Side-chain changes in a minibinder against I-Kappa-B like protein N1

The target is I-Kappa-B like protein N1 from Microplitis demolitor bracovirus.

Target sequence: MEFSVRTIINNKVYINGENLLHAMCRHGNSLALSIIAQSINKNYQYLLNEYNREGRKCIHIAAVMHKGQVATELIIILLNFGADVNGRVLCTGDTVLHIAVYLKDYYLAEWLCRRSGININARNICRTHTISNSTEEKR

Starting binder sequence: MSPREELLELLRKKMRLLEAAAEKGGVSKEIAEKWKQAFRVLIEFVDDNPENYGDLLKDIKENLAKSN

Folding the sequences together gives this model.
Amino acid sequence: MEFSVRTIINNKVYINGENLLHAMCRHGNSLALSIIAQSINKNYQYLLNEYNREGRKCIHIAAVMHKGQVATELIIILLNFGADVNGRVLCTGDTVLHIAVYLKDYYLAEWLCRRSGININARNICRTHTISNSTEEKR
Amino acid sequence: MSPREELLELLRKKMRLLEAAAEKGGVSKEIAEKWKQAFRVLIEFVDDNPENYGDLLKDIKENLAKSN
């Protein structure tokens, strides 16, 4: 009997609710992620928006599991594949910017603030605005 | 042969080709090791997920083979 619960979504089996992109981001090897992103077509962009069991998209896994340049490289690859930089964790509403600020990942937070379309005023369930924290921590 | 087995075979072949190129001086050992590590990550993922990725793995294999 498997401990990991297999989840079937659109005739696909996921281990612990994590898809291919969740797994690659969790591992943190940016070259491996890049190979995958270049090898699949846009019909697979739905993988960017699937939630794991914690309500996280793959872009959030990149920010939670890694820091600095490694996290940033993973996120660049995901954004180039079509990820939403303002994508929200299901339960909390956290964006990757909230995560970066909360984890004091100043390299990632500074880089995120320079992205076109970044919503620096996004509100989550436990916080007011990312901009006041980000500005304070950019120092 | 299944798309999974075909992809595994291709990834292992690419690793062998990188090793050979590094031995001949055709690619630096540092670059070869970086790519080999990336292929190992992909092999581990494919080995750990034997079901229900068939079309995805087929598409990955076909596109990765074109980059030869």
């Amino acid at each position: 009997m498997e401990f990991s619960v297999r989840t079937i979504i659109n005739n696909k089996v996921y281990i612990n609710g994590e898809n291919l992109l969740h797994a690659m981001c969790r591992h943190g090897n940016s070259l491996a992620l890049s190979i995958i992103a270049q090898s699949i077509n846009k019909n697979y962009q739905y993988l960017l928006n699937e939630y794991n069991r914690e309500g996280r998209k793959c872009i959030h896994i990149a920010a939670v599991m890694h820091k600095g340049q490694v996290a940033t490289e993973l996120i660049i690859i995901l954004l180039n594949f079509g990820a939403d930089v303002n994508g929200r964790v299901l339960c909390t509403g956290d964006t990757v910017l909230h995560i970066a600020v909360y984890l004091k990942d100043y390299y990632l937070a500074e880089w995120l603030c320079r992205r076109s379309g970044i919503n620096i005023n996004a509100r989550n369930i436990c916080r007011t605005h990312t901009i006041s924290n980000s500005t304070e921590e950019k120092r | 042969m299944s798309p999974r087995e075909e992809l595994l075979e291709l990834l292992r072949k690419k690793m062998r080709l990188l090793e050979a190129a590094a031995e001949k001086g055709g690619v630096s050992k540092e670059i070869a090791e970086k790519w080999k590590q990336a292929f190992r990550v992909l092999i581990e993922f494919v080995d750990d997920n034997p079901e229900n990725y068939g079309d995805l793995l087929k598409d990955i294999k076909e596109n990765l083979a074109k980059s030869n």

All structures and outcomes here are computed, and none has been confirmed by experiment.

The first mutant, Q37→N + D55→L, likely leaves complex formation unaffected. On the binder's second helix, position 37 only grazes target N29 with either amide. On the third helix, L55 gains a hydrogen bond to target Y44, but through its backbone, which does not call for a leucine. The starting sequence remains the working design.

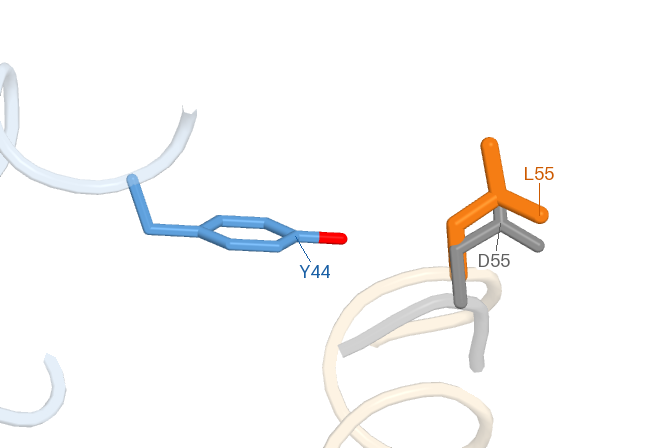
D55→L beside target Y44, with the old side chain in gray, the new one in orange and the target in blue. Dashes in these pictures mark polar contacts in a single prediction; the description keeps to bonds found in a majority of the models.

Under D47→E + D59→E, the predicted affinity moves slightly upward. Position 47, on the second helix, has no lasting target contact in either form. On the third helix, D59 touches only target Y44, whereas the longer E59 lies against I40, N41 and Y44 and moves its hydrogen bond from Y44 to N41. The extra reach may explain the small gain, although neither change is tested alone. Both enter the working design.

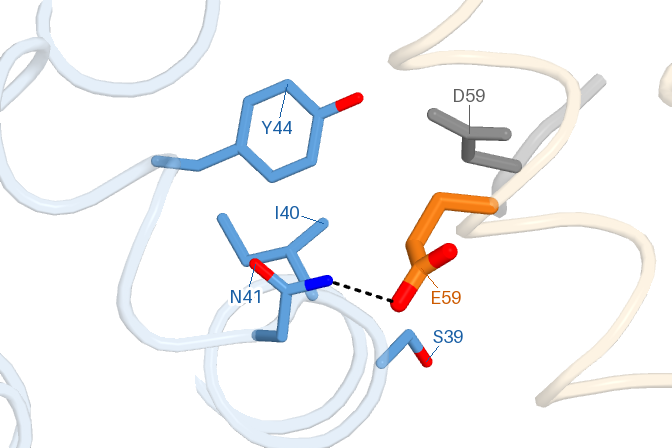
D59→E with target S39, I40, N41 and Y44.

In the predictions, W35→Y + E59→D appears to be neutral. The smaller ring at 35, on the second helix, keeps target L31 but loses I35, and D59 returns to its hydrogen bond with target Y44. Since this reversal carries no evident cost here, any advantage of glutamate is probably small. The working design keeps W35 and E59.

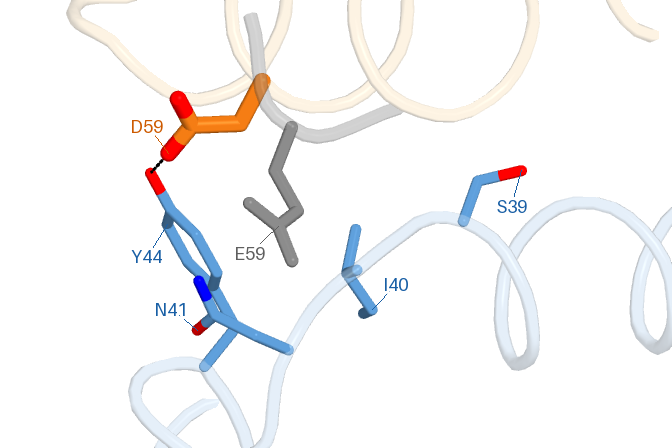
E59→D with target S39, I40, N41 and Y44.

Grafting N49→W + P50→F onto the working design slightly loosens its modelled grip on the target. Both positions lie in the loop between the second and third helices. N49 only brushes target I15, while W49 spreads over V13, Y14, I15, N19, L20 and A23. Position 50 exchanges target V13 for R6. Binder F39, V41 and L56 each lose a contact, so accommodating two large rings may disturb the helices. The pair is set aside.

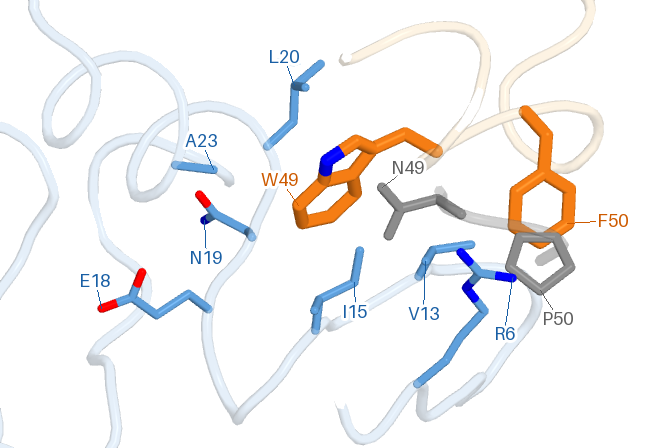
N49→W + P50→F with target R6, V13, I15, N19, L20 and A23.

P50→R + E51→K likely disfavors complex formation by a wide margin. P50 rests on target V13, but R50 brings a positive charge close to target R6. K51 reaches target I8, N11 and V13, where E51 had no stable partner. The whole binder shifts, and its A38 leaves target L31 and A32. Repulsion from the more positive loop is a plausible cause, and neither change is kept.

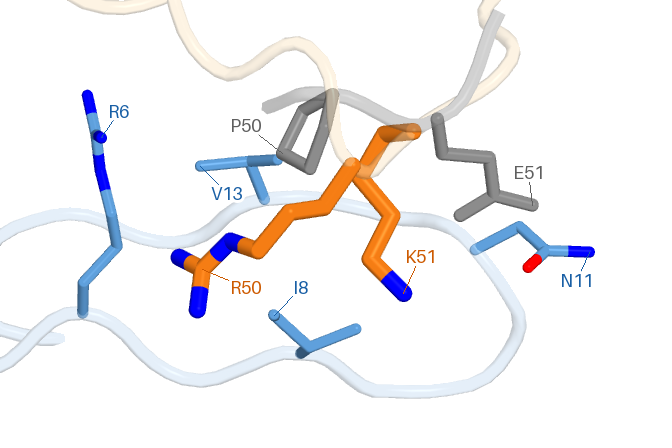
P50→R + E51→K with target R6, I8, N11 and V13, the old binder superimposed on the new pose.

With L42→I + N49→M, the computed affinity rises. On the second helix, I42 retains the leucine's contacts with target A32, I35 and I36, though not M24. In the loop, a scarcely engaged asparagine gives way to a methionine lying against target Y14 and L20, and binder F45 gains a backbone hydrogen bond to Y14. A flexible, nonpolar chain may suit this hydrophobic patch, but the credit belongs to the pair. Both changes are carried forward.

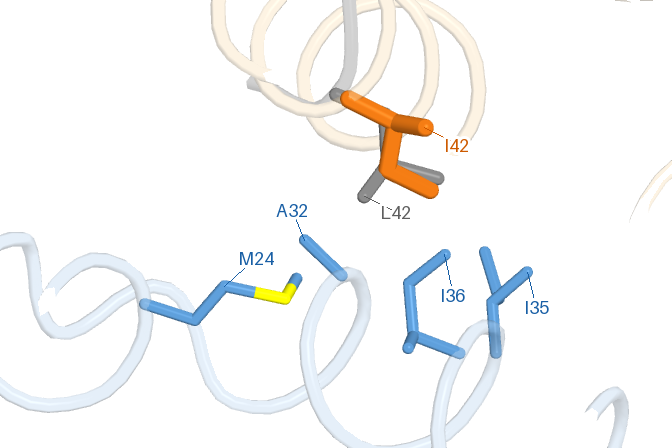
L42→I with target M24, A32, I35 and I36.

As modelled, K34→E + D48→S appears to make no difference to binding. Position 34, on the second helix, only skims target L31 whichever charge it bears. At that helix's end, S48 keeps the aspartate's contacts with target V13 and Y14 and adds a backbone hydrogen bond to N11. Neither original charge seems essential, and the working design stays as it is.

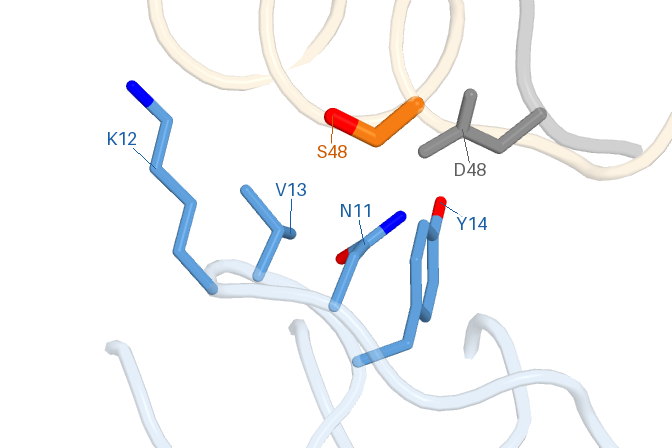
D48→S with target N11, K12, V13 and Y14.

Introducing D48→Q + M49→F weakens the predicted hold on the target. Q48 moves from target V13 and Y14 to I15, and F49 gives up Y14 while covering V13, I15, N19, L20 and A23. Hydrogen bonds from binder F45 to target Y14 and from binder N63 to target S39 disappear. As with tryptophan, a rigid ring at 49 may win local contacts at the expense of the fit elsewhere, although Q48 could also contribute. The mutant is dropped.

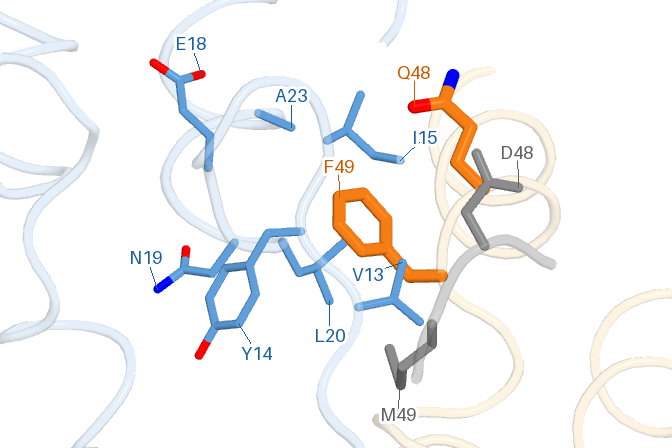
D48→Q + M49→F with target V13, Y14, I15, N19, L20 and A23.

F45→I + Y53→D likely favors complex formation slightly. On the second helix, F45 touches target V13, L20, A23, M24 and H27, while the compact I45 keeps only A23 and M24 and loses the backbone hydrogen bond to Y14. Loop position 53 stays at the fringe, near target N19 before and Y46 after. The contacts do not explain the gain. Both changes join the working design.

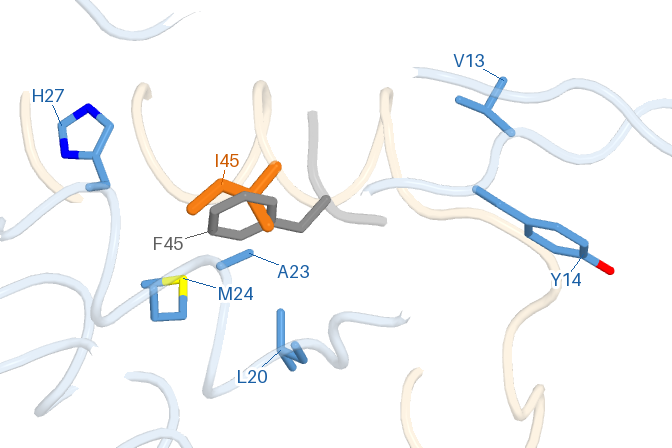
F45→I with target V13, Y14, L20, A23, M24 and H27.

Under F39→Y + D48→S, the expected affinity does not move. The ring at 39, on the second helix, rests on target I35 with or without a hydroxyl. D48 now has no consistent contact, and S48 comes only marginally within reach of target N11, K12 and I15. Neither change is adopted.

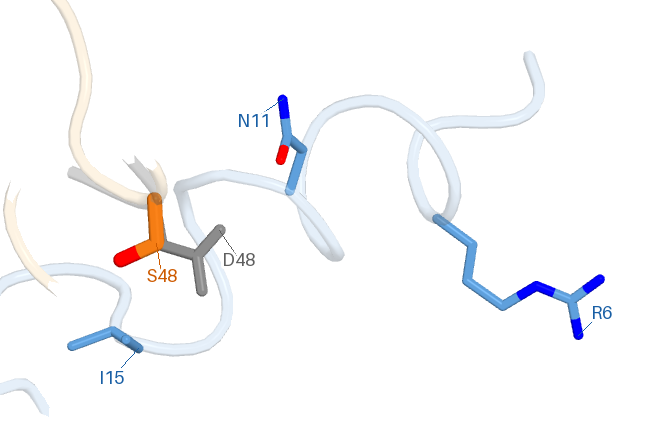
D48→S with target R6, N11 and I15.

By computation, L8→K + D48→G appears to be neutral. Position 8, on the first helix, does not engage the target as either leucine or lysine. G48 makes only glancing contact with target V13 and Y14, again suggesting that the side chain at 48 matters little. The working design is unchanged.

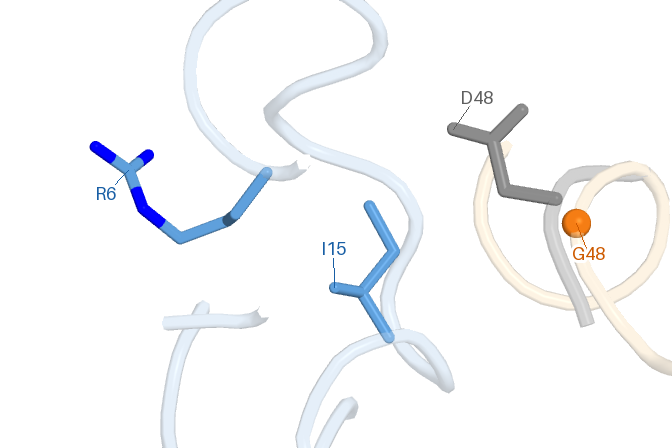
D48→G with target R6 and I15.

Placing P50→V + L64→N in the working design loosens its predicted grip. V50 lies against target Y14 as the proline does. On the third helix, L64 lightly touches target I35 and S39, whereas N64 forms a hydrogen bond to S39. Meanwhile binder M49 loses target L20, and binder E59 loses target Y44. A new hydrogen bond must compete with water and may not repay the lost packing. P50 and L64 are retained.

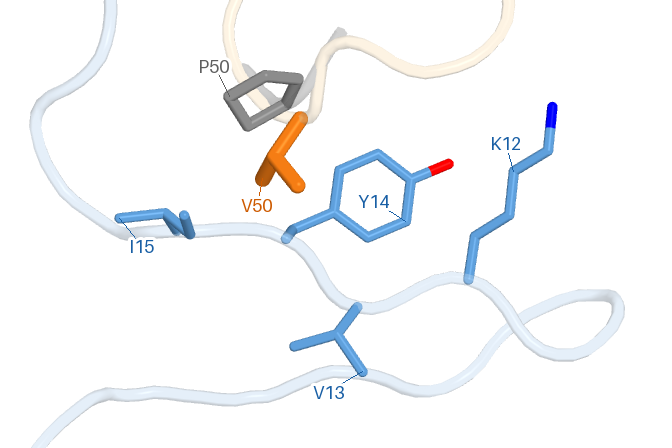
P50→V with target K12, V13, Y14 and I15.

W35→Y + E51→G likely has no effect on complex formation. This time Y35 covers both target L31 and I35, as the tryptophan does, so a smaller aromatic ring seems sufficient. Loop position 51 finds no regular partner before or after. The changes are not carried forward.

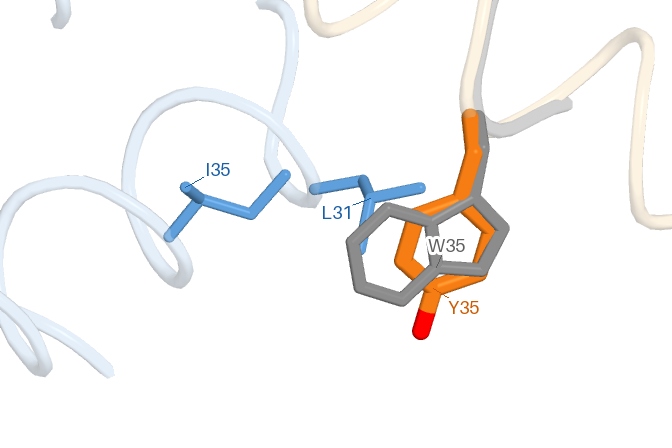
W35→Y with target L31 and I35.

With W35→Y + E51→F, the modelled affinity holds level. Y35 again preserves the contacts with target L31 and I35. Previously unengaged, position 51 now reaches target L20, but binder M49 loses that same residue and binder P50 leaves target Y14. The loop seems to trade one hydrophobic contact for another, and the working design stands.

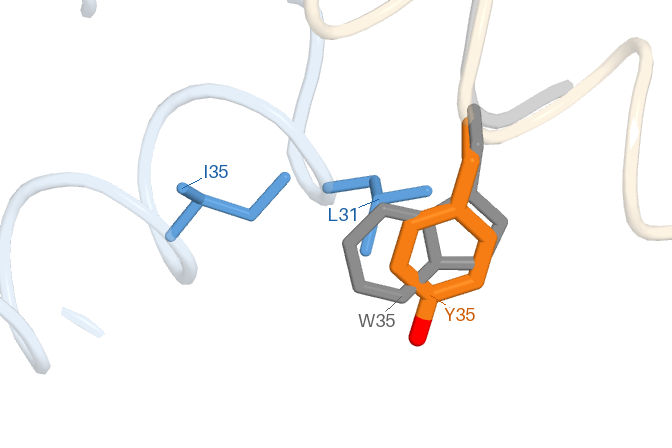
W35→Y beside target L31 and I35.

In the predictions, V41→Q + L56→G appears to compromise binding. On the second helix, V41 sits against target H27, N29 and A32, while the polar Q41 gains a hydrogen bond to H27 but loses A32. On the third helix, L56 contacts target I40 and Y44 and forms a backbone hydrogen bond to Y44, which G56 hardly reaches. Lost nonpolar packing at either site could be responsible, and glycine also tends to destabilize helices. Both changes are discarded.

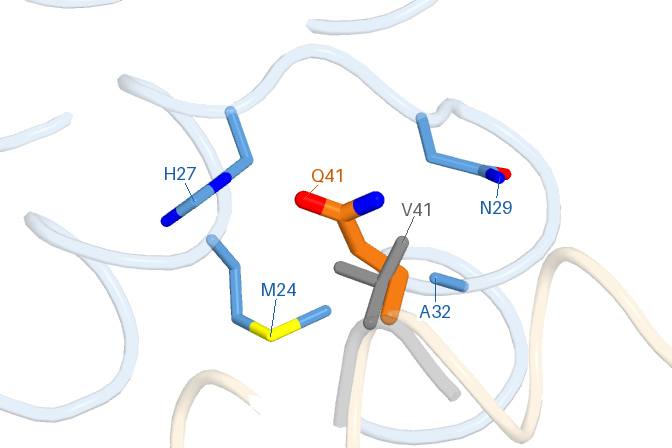
V41→Q with target M24, H27, N29 and A32.

Grafting P50→V + E59→L onto the working design leaves its computed grip unchanged. V50 shifts from target Y14 to the stretch from N10 to V13, pairing its backbone with that of V13. L59 cannot make the glutamate's hydrogen bond to target N41, yet it lies against I40, N41 and Y44. Packing may matter as much as charge at 59, unless the two changes offset each other. Neither is kept.

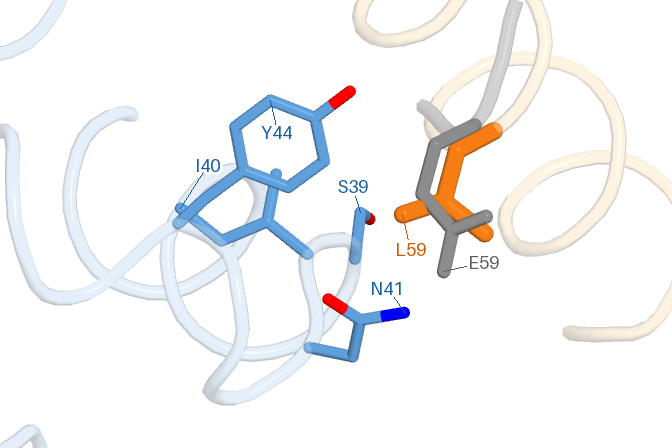
E59→L with target S39, I40, N41 and Y44.

F39→Y + E51→G likely leaves complex formation as it is. Y39 preserves the ring's contact with target I35, and position 51 remains without a steady partner. Binder M49 exchanges target L20 for Y14 at no apparent cost. The working design keeps F39 and E51.

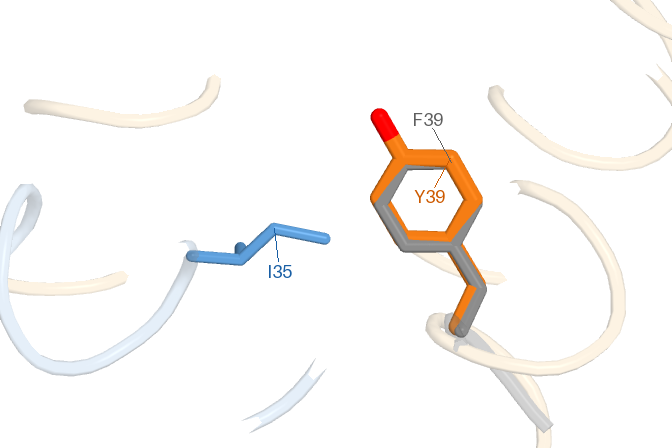
F39→Y with target I35.

Under P50→R + L56→E, the predicted affinity moves downward. R50 leaves target Y14 for I8, so the earlier repulsion from R6 need not apply. E56 touches target Y44 and L47 but loses I40 and the backbone hydrogen bond to Y44. A carboxylate is probably costly among these hydrophobic residues, although its effect cannot be separated from the arginine's. The mutant is not adopted.

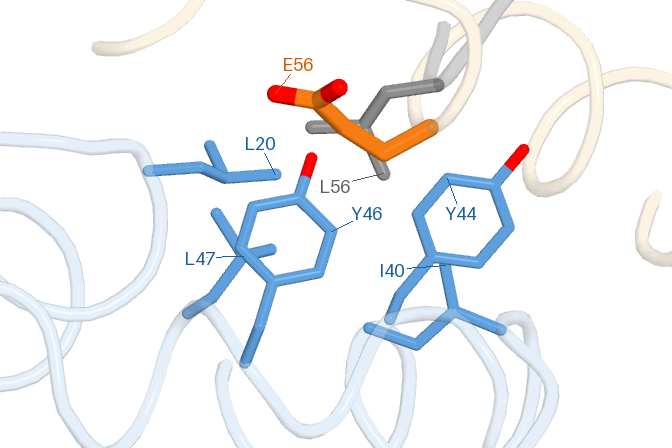
L56→E with target L20, I40, Y44, Y46 and L47.

The best design of the series carries L42→I + F45→I + D47→E + N49→M + Y53→D + D59→E. It has a confidently modelled interface and is predicted to bind far better than the starting sequence.

Final binder sequence: MSPREELLELLRKKMRLLEAAAEKGGVSKEIAEKWKQAFRVIIEIVEDMPENDGDLLKEIKENLAKSN

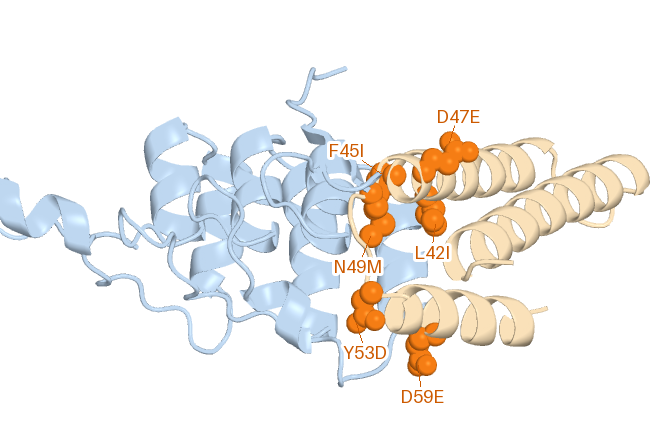
The final complex, with the target in pale blue, the binder in pale orange and the side chains that differ from the start as orange spheres.

The predictions favor a binder whose second helix presents a nonpolar face to target A23, M24, L31, A32, I35 and I36. Compact side chains at A38, V41, I42 and I45 form its center, beside aromatic rings at 35 and 39, where tyrosine is tolerated. In the loop, the preferred designs have a flexible methionine at 49 near target L20 and a proline at 50 near target Y14, while positions 48 and 51 accept several side chains.

On the third helix, the predictions favor leucine at 56 against target I40 and Y44 and, weakly, a side chain at 59 long enough to reach target N41. Binder I60 against target I36, S39 and I40, and binder N63 hydrogen-bonded to the backbone of S39, complete the interface, although neither is varied.

Because the changes come in pairs, the features to avoid are inferred: large rings at 49, a positively charged loop near target R6, and glycine or a negative charge at 56. Polar replacements at 41 and 64 also deserve caution. Across the series, the predictions favor preserving the hydrophobic fit of the helices over adding contacts in the loop.